User: The target is a DUF465 domain-containing protein from Cohnella: MRPDFEQLWANTADLLSKVRIYDRKKAFSEEIVELDETHRALAAMKKLPGAELMMDRSIEKLKRMRHRLLTIMEDLLYTA

The starting antibody Fv, numbered sequentially along each chain: VH: QVQLKQSDAELVKPGASVKISCKASGYDFTKYSMHWVKQKPEQGLDWIGYINLRLDFIKYNEKFKDKVTLTADKSSSTASMHLNSLTSEDSAVYFCKRSFDIDFYWGQGTTLTVSS VL: DILMTQSHKFMSTSVGDRVSITCKASQDDDIEVAWYQQKPGRSPKVLIYSDSLRATGVPDRFTGSGSGTDFTLTISNVQSEDLTDYFCQQSFLGTHTFGVGTKLELK

The predicted pose of the binder on its target:
Amino acid sequence: MRPDFEQLWANTADLLSKVRIYDRKKAFSEEIVELDETHRALAAMKKLPGAELMMDRSIEKLKRMRHRLLTIMEDLLYTA
Amino acid sequence: QVQLKQSDAELVKPGASVKISCKASGYDFTKYSMHWVKQKPEQGLDWIGYINLRLDFIKYNEKFKDKVTLTADKSSSTASMHLNSLTSEDSAVYFCKRSFDIDFYWGQGTTLTVSS
Amino acid sequence: DILMTQSHKFMSTSVGDRVSITCKASQDDDIEVAWYQQKPGRSPKVLIYSDSLRATGVPDRFTGSGSGTDFTLTISNVQSEDLTDYFCQQSFLGTHTFGVGTKLELK
Repeated sequence: MRPDFEQLWANTADLLSKVRIYDRKKAFSEEIVELDETHRALAAMKKLPGAELMMDRSIEKLKRMRHRLLTIMEDLLYTA
Repeated sequence: QVQLKQSDAELVKPGASVKISCKASGYDFTKYSMHWVKQKPEQGLDWIGYINLRLDFIKYNEKFKDKVTLTADKSSSTASMHLNSLTSEDSAVYFCKRSFDIDFYWGQGTTLTVSS
Repeated sequence: DILMTQSHKFMSTSVGDRVSITCKASQDDDIEVAWYQQKPGRSPKVLIYSDSLRATGVPDRFTGSGSGTDFTLTISNVQSEDLTDYFCQQSFLGTHTFGVGTKLELK
């Protein structure tokens, strides 16, 4: 389902932006860089031939990223 | 390999205090939070709270804030939970668990029995 | 607090069947749900996290689904070692709530 990817990608972008703002002390800078690179790579994947066949794996990757970001955000919100 | 080794079972009297420990090995203790969970057979699982070692704070489930004190010793890679003013309602198995990154890690559990 | 309700404390099944265990959240607050298996005297083992992601080493016969307030763990081709306890957990920004569990037993 295309709507699932588009919505999840956008929601993950928003969460990544919030995490970056809340991480004032750069406690998670390595994680944020890695996640940002992965997130951008998933956007580029839509342009490749055969992207439809890899969509389930891409959605899984976004869900793993979202889980990691929510865990980080939980910590950052408490100290904000 | 990651291991969380908890202290031995405790048999204590009502009104006493107890410390349950969780020694971590196989990873950087300071990069992950340590969570604590209570399990009673008839009640299931309750989340107690966690100690964040990267940002140095503690968050409690409001239900446990007056019962529990969480601490950690970075030099020994040991997280500890103190329970005060014990009653029979505190009899349970207590687990430590590491915050998620790639895999999930739980301690083996520590049984606390509060008996008069 | 977000309550997680598992409506069936016990479910009977046979080896080889498909069974679905459900969990309902009291609020639709953009929660994440995990599913755990626990054998007597052992620590919980995570099967599913983030609603539908399988933890490392968990067989394909375990699938998680759902969104909003309704979440399901489906076990296809039930094996004898699957006849144990299952419970859900929600987490949302500093709160963590568990269902009371469902025991899967032989019919």

Expert: Every structure and outcome here is predicted, and none rests on measured binding.

User: What do light-chain glutamate in place of Tyr49 and phenylalanine in place of Leu53 do to the interaction?

Expert: They are predicted to loosen it, so the starting design remains the template, the best so far. Framework Tyr49 lies against target Arg64 and His67, and Leu53 against target Glu60, Lys63 and Arg64. The variant has no reliable pose, leaving its contacts unknown.

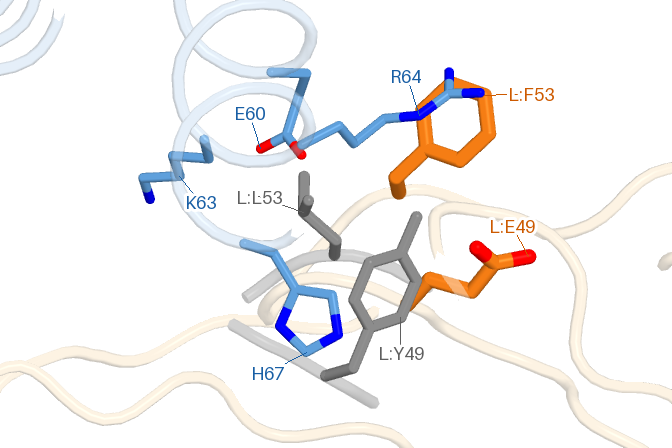
Light-chain Tyr49 to glutamate and Leu53 to phenylalanine near target Glu60, Lys63, Arg64 and His67, with old side chains gray, new ones orange and target residues blue. In every panel, a dashed line is a polar contact in that particular model; the text follows the consensus of the predictions, so the two can differ.

User: Is binding enhanced by heavy-chain phenylalanine in place of Tyr50 and valine in place of Ile58, with light-chain lysine in place of Ser50?

Expert: No, predicted binding is greatly diminished. Phenylalanine lacks the hydroxyl that bonds to target Asp75, and lysine adds positive charge where serine grazes target Lys63 and His67. Ile58 bonds to target Tyr78 through its backbone, which valine also has. Without a dependable pose, any cause is conjecture.

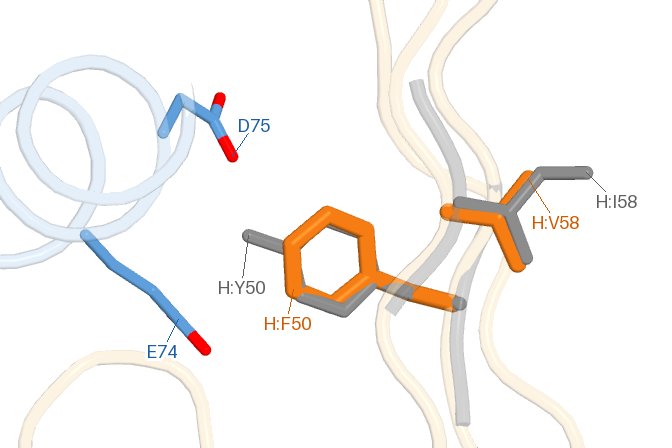
Heavy-chain Tyr50 to phenylalanine and Ile58 to valine, overlaid on the template's pose near target Glu74 and Asp75.

User: Is the binder tighter or looser with heavy-chain arginine in place of Phe57 and glycine in place of Phe100, plus light-chain tyrosine in place of His96?

Expert: Looser, by prediction. In the template, Phe57 covers target Asp75, Tyr78 and Thr79, Phe100 meets target His67, and His96 hydrogen-bonds to target Glu74. The variant's placement is too uncertain to show which change matters.

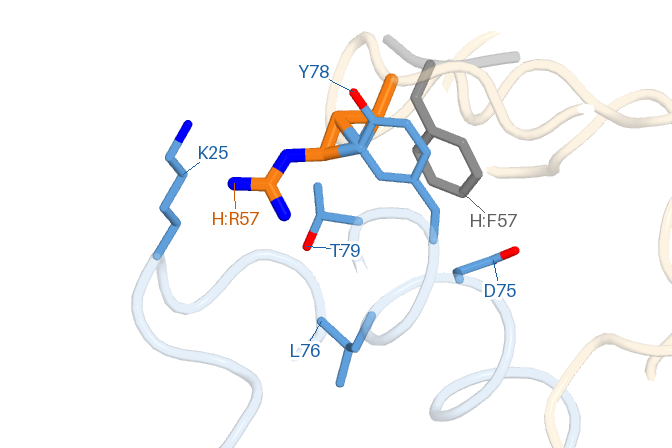
Heavy-chain Phe57 to arginine near target Asp75, Tyr78 and Thr79.

User: What do heavy-chain arginine in place of Ser33 and isoleucine in place of Phe57 do to the interaction?

Expert: They are predicted to tighten it, and this variant becomes the template. Serine only grazes target Asp75, whereas the long, positive arginine forms salt bridges with target Glu74 and Asp75 and hydrogen-bonds to the target's Thr71 backbone. Ile57 keeps phenylalanine's contacts, and heavy-chain Lys59 gains a salt bridge to Glu74. Charge pairing plausibly helps, though neither mutation appears alone.

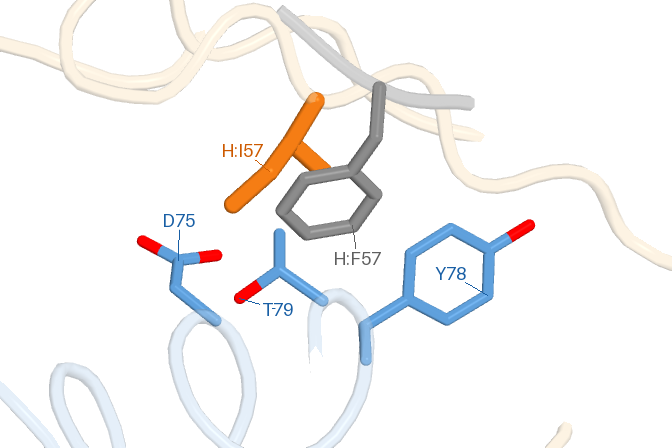
Heavy-chain Phe57 to isoleucine beside target Asp75, Tyr78 and Thr79.

User: Is binding enhanced by heavy-chain leucine in place of Arg54, tryptophan in place of Phe100 and asparagine in place of Asp101?

Expert: No, it is predicted to fall sharply. Arg54 pairs with target Glu31, bonds to the target's Ala27 backbone and rests on target Phe28. Leucine, shorter and uncharged, loses all of this, which may outweigh Trp100's new packing against target Arg68 and Thr71. Asn101 touches Arg68 as aspartate does.

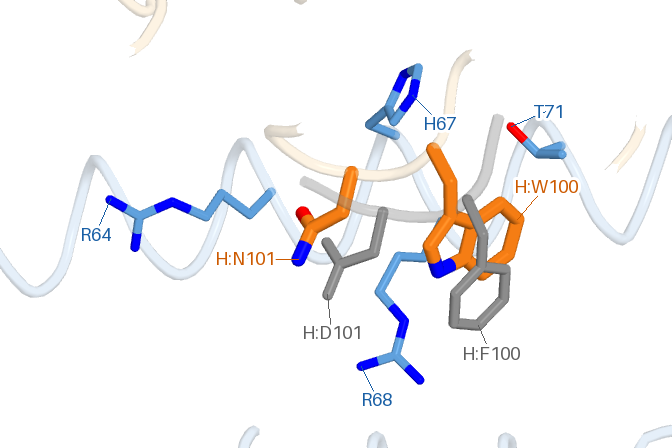
Heavy-chain Asp101 to asparagine and Phe100 to tryptophan near target Arg64, His67, Arg68 and Thr71.

User: Is the binder tighter or looser with heavy-chain asparagine in place of Ser99 and light-chain tyrosine in place of Ile31?

Expert: Neither; predicted affinity roughly matches the template, which stays. Position 99 makes no lasting target contact either way, and Tyr31 only brushes target Arg66, so the interface changes little.

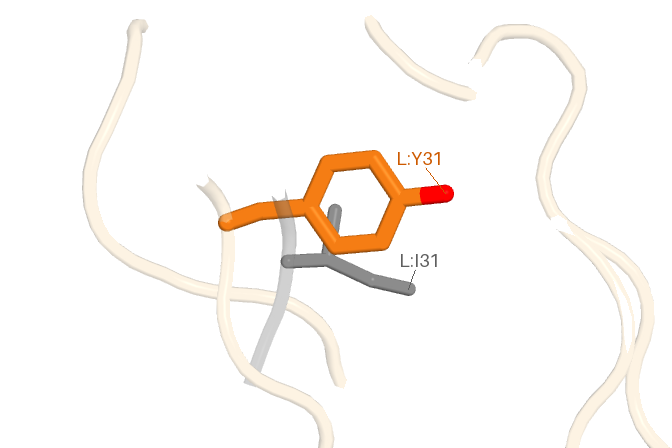
Light-chain Ile31 to tyrosine, with no target residue close enough to draw.

User: What do heavy-chain phenylalanine in place of Arg33 and serine in place of Asn52 do to the interaction?

Expert: They loosen the modelled interaction. Ser52 preserves the hydrogen bond to target Asp75. Phe33 settles against target Phe28, Thr71 and Asp75, but arginine's salt bridges vanish, as does heavy-chain Lys59's bridge to target Glu74. Bulk seems a poor substitute for charge at this acidic patch.

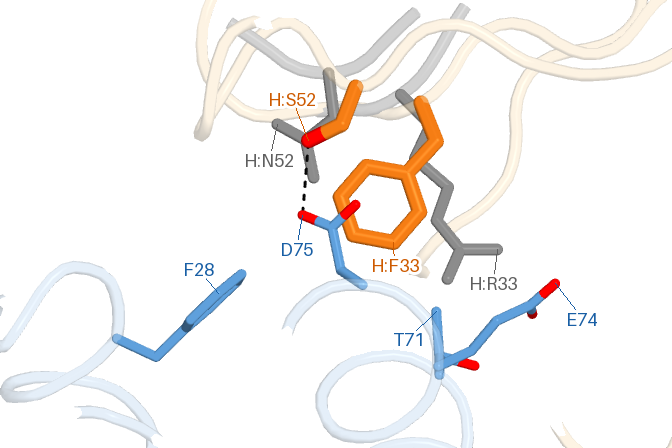
Heavy-chain Arg33 to phenylalanine and Asn52 to serine near target Phe28, Thr71, Glu74 and Asp75.

User: Is binding enhanced by light-chain aspartate in place of Tyr49 and arginine in place of Leu53?

Expert: No, computed binding is much diminished. Asp49 loses tyrosine's contact with target His67. Arg53 trades leucine's packing for a salt bridge to target Glu60, but sits near the like-charged target Arg64. Light-chain Glu32 also loses its hydrogen bond to His67. Lost packing and repulsion may both contribute.

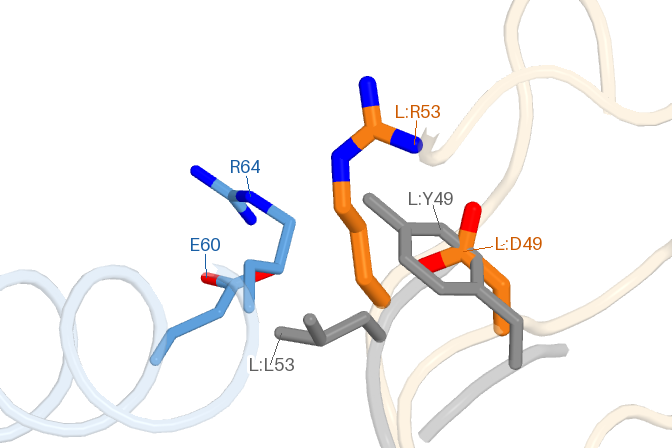
Light-chain Leu53 to arginine and Tyr49 to aspartate near target Glu60 and Arg64, with the earlier binder overlaid on the variant's pose.

User: Is the binder tighter or looser with heavy-chain glycine in place of Arg54 and valine in place of Ile57?

Expert: It is predicted to be looser. Glycine gives up arginine's hold on target Ala27, Phe28 and Glu31. The smaller Val57 keeps target Tyr78 but no longer reaches Asp75 or Thr79. Both positions appear to need side-chain reach.

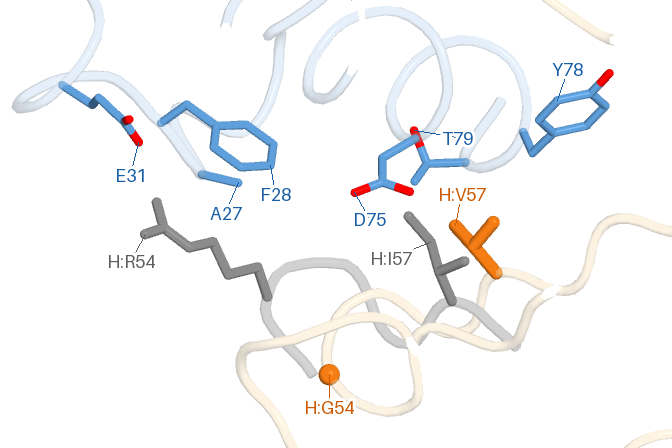
Heavy-chain Ile57 to valine and Arg54 to glycine near target Ala27, Phe28, Glu31 and Tyr78.

User: What do light-chain valine in place of Asp29, tyrosine in place of Ile31 and tyrosine in place of Phe92 do to the interaction?

Expert: They are predicted to tighten it greatly, making this the new template. Tyr31 lays its broad ring against target Leu8, Lys63 and Arg66, where isoleucine has no stable contact. Position 29 still lacks steady target contact, position 92 still meets target Leu70, and heavy-chain Asp101 gains a salt bridge to target Arg64. Since the earlier Tyr31 variant is neutral, Val29 or Tyr92 may help seat the ring.

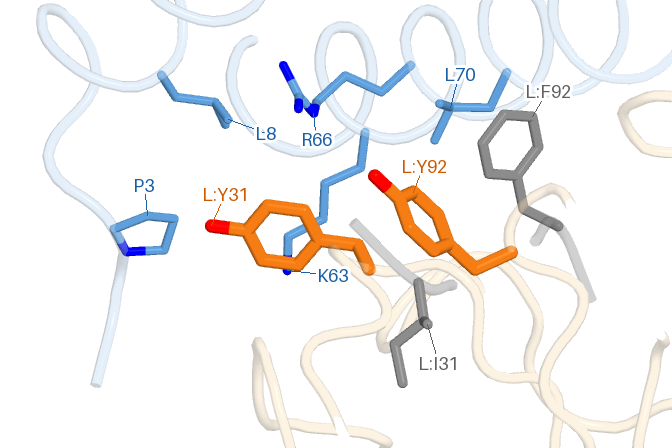
Light-chain Ile31 to tyrosine and Phe92 to tyrosine near target Leu8, Lys63, Arg66 and Leu70, with the earlier binder overlaid on the variant's pose.

User: Is binding enhanced by heavy-chain serine in place of Arg33, with light-chain isoleucine in place of both Tyr31 and Leu93?

Expert: No, predicted binding drops steeply. Ser33 forfeits the salt bridges to target Glu74 and Asp75. Ile31 keeps target Lys63 and Arg66 but misses Leu8. Ile93, branched nearer the backbone, keeps target Glu74 and Leu77 but loses Leu70 and Met73. These losses cannot be weighed separately.

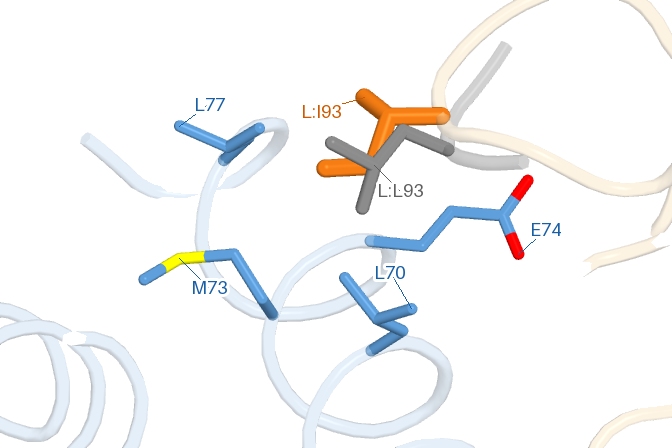
Light-chain Leu93 to isoleucine beside target Leu70, Met73, Glu74 and Leu77.

User: Is the binder tighter or looser with heavy-chain glycine in place of Asn52 and phenylalanine in place of Ile102, plus light-chain asparagine in place of Ser52?

Expert: Looser, according to the prediction. Glycine drops the hydrogen bond to target Asp75. Phe102 still contacts target Arg64, though heavy-chain Asp101 loses its salt bridge there, and light-chain Asn52 retains the bond to target Lys63. The missing polar contacts are plausible causes.

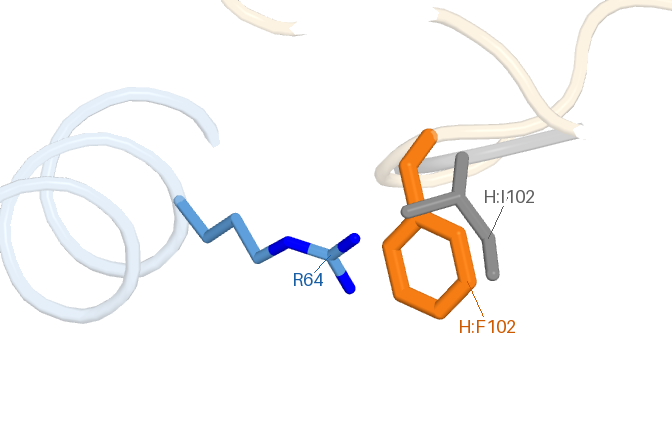
Heavy-chain Ile102 to phenylalanine beside target Arg64.

User: What does heavy-chain tyrosine in place of Phe100, with light-chain arginine in place of Tyr92 and phenylalanine in place of Leu93, do to the interaction?

Expert: The combination is predicted to loosen it. Tyr100 merely skims target Arg68, and Arg92 maintains contact with target Leu70. Phe93 loses leucine's packing against target Leu70, Met73, Glu74 and Leu77, suggesting that a rigid ring fits this largely hydrophobic patch poorly.

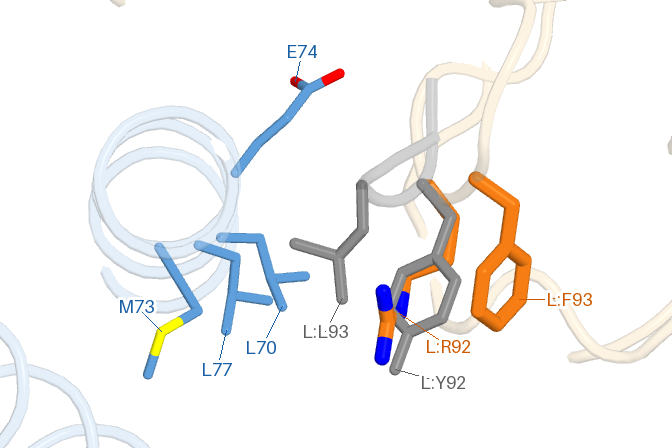
Light-chain Leu93 to phenylalanine and Tyr92 to arginine near target Leu70, Met73, Glu74 and Leu77.

User: Is binding enhanced by heavy-chain alanine in place of Leu55, with light-chain glycine in place of Asp30 and isoleucine in place of Leu93?

Expert: No, modelled binding is diminished. Ala55 keeps target Phe28 but loses Asp75, and Gly30 gives up the salt bridge to target Arg66. Ile93 has no steady contact here, again hinting that leucine's shape matters, although the other losses could explain the result.

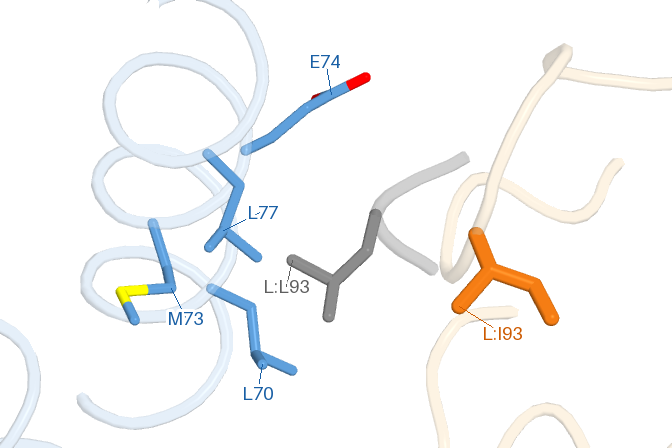
Light-chain Leu93 to isoleucine near target Leu70, Met73, Glu74 and Leu77.

User: Is the binder tighter or looser with light-chain lysine in place of Glu32 and aspartate in place of Gly94?

Expert: The prediction is looser. Lys32 keeps the packing against target His67 and Leu70 but moves its hydrogen bond from His67 to target Thr71. Asp94, like glycine, scarcely contacts target Glu74. The contacts give no clear cause, though a base near the target's arginines and an acid near Glu74 may be unfavorable.

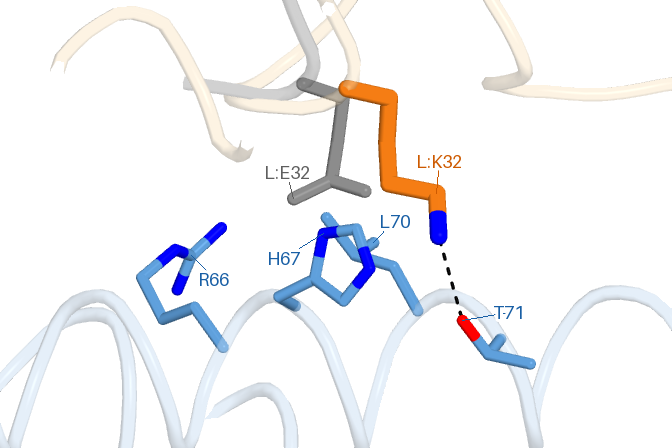
Light-chain Glu32 to lysine near target Arg66, His67, Leu70 and Thr71.

User: What do heavy-chain serine in place of Arg33 and proline in place of Leu53 do to the interaction?

Expert: They are predicted to loosen it greatly. Serine again loses the bonds to target Thr71, Glu74 and Asp75. Position 53 has no steady target contact either way, but proline may distort its loop, since neighboring Arg54 slips off target Phe28 and Leu55 off Asp75.

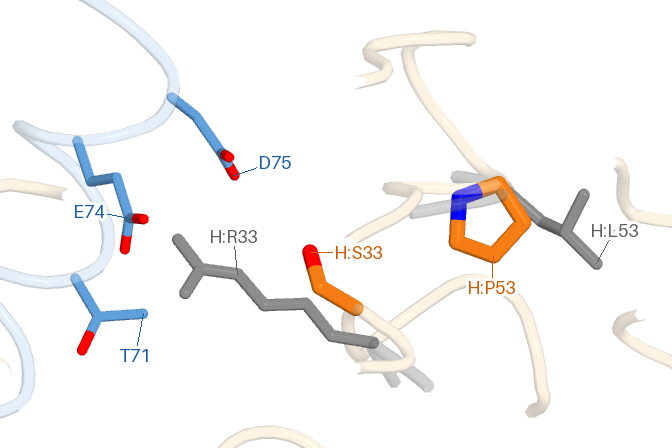
Heavy-chain Arg33 to serine and Leu53 to proline near target Thr71, Glu74 and Asp75.

User: Is binding enhanced by heavy-chain serine in place of Arg33 and phenylalanine in place of Ile57, with light-chain phenylalanine in place of Tyr92?

Expert: No, predicted binding is diminished. Both phenylalanines keep their predecessors' target partners, while Ser33 loses arginine's salt bridges and backbone bond. That makes position 33 the likeliest cause, consistent with every variant that replaces Arg33.

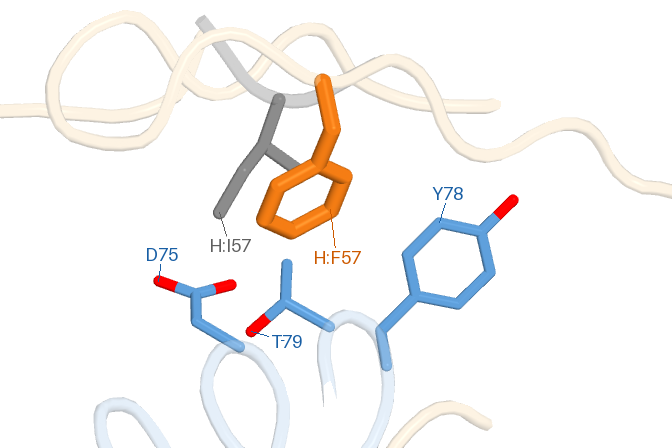
Heavy-chain Ile57 to phenylalanine beside target Asp75, Tyr78 and Thr79.

User: Which design is best overall?

Expert: The template carrying heavy-chain Arg33 and Ile57 with light-chain Val29, Tyr31 and Tyr92. It has a confidently modelled interface and is predicted to bind far better than the start.

Its sequence is: VH: QVQLKQSDAELVKPGASVKISCKASGYDFTKYRMHWVKQKPEQGLDWIGYINLRLDIIKYNEKFKDKVTLTADKSSSTASMHLNSLTSEDSAVYFCKRSFDIDFYWGQGTTLTVSS VL: DILMTQSHKFMSTSVGDRVSITCKASQDVDYEVAWYQQKPGRSPKVLIYSDSLRATGVPDRFTGSGSGTDFTLTISNVQSEDLTDYFCQQSYLGTHTFGVGTKLELK

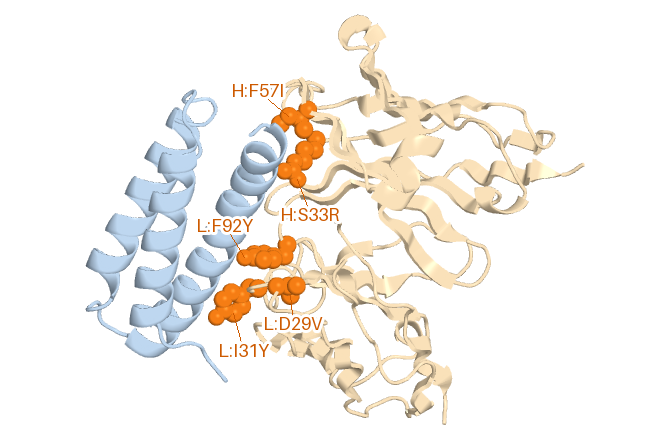
The whole final complex, with the target pale blue, the binder pale orange and side chains that differ from the start as orange spheres.

User: What does this target want from a binder?

Expert: On the heavy chain, the predictions favor long, positive side chains facing the target's acids: Arg33 at Glu74 and Asp75, Lys59 at Glu74, and Arg54 at Glu31. Hydrogen-bond donors at 50 and 52 serve target Asp75, while hydrophobic Leu55 and Ile57 cover target Phe28 and Tyr78. Asp101 answers target Arg64.

On the light chain, they favor acids at 30 and 32 facing target Arg66 and His67, and Tyr31, alongside Val29 and Tyr92, reaching target Leu8. Leucine suits position 53, against target Lys63 and Arg64, and position 93, against target Leu70, Met73 and Leu77.

Because the mutations come in groups, individual effects remain inferences. The predictions disfavor removing heavy-chain Arg33 or Arg54, trimming side chains that contact the target, reshaping light-chain Leu93, putting an acid at light-chain 49, and adding positive charge beside the target's basic stretch from Lys63 to Arg68.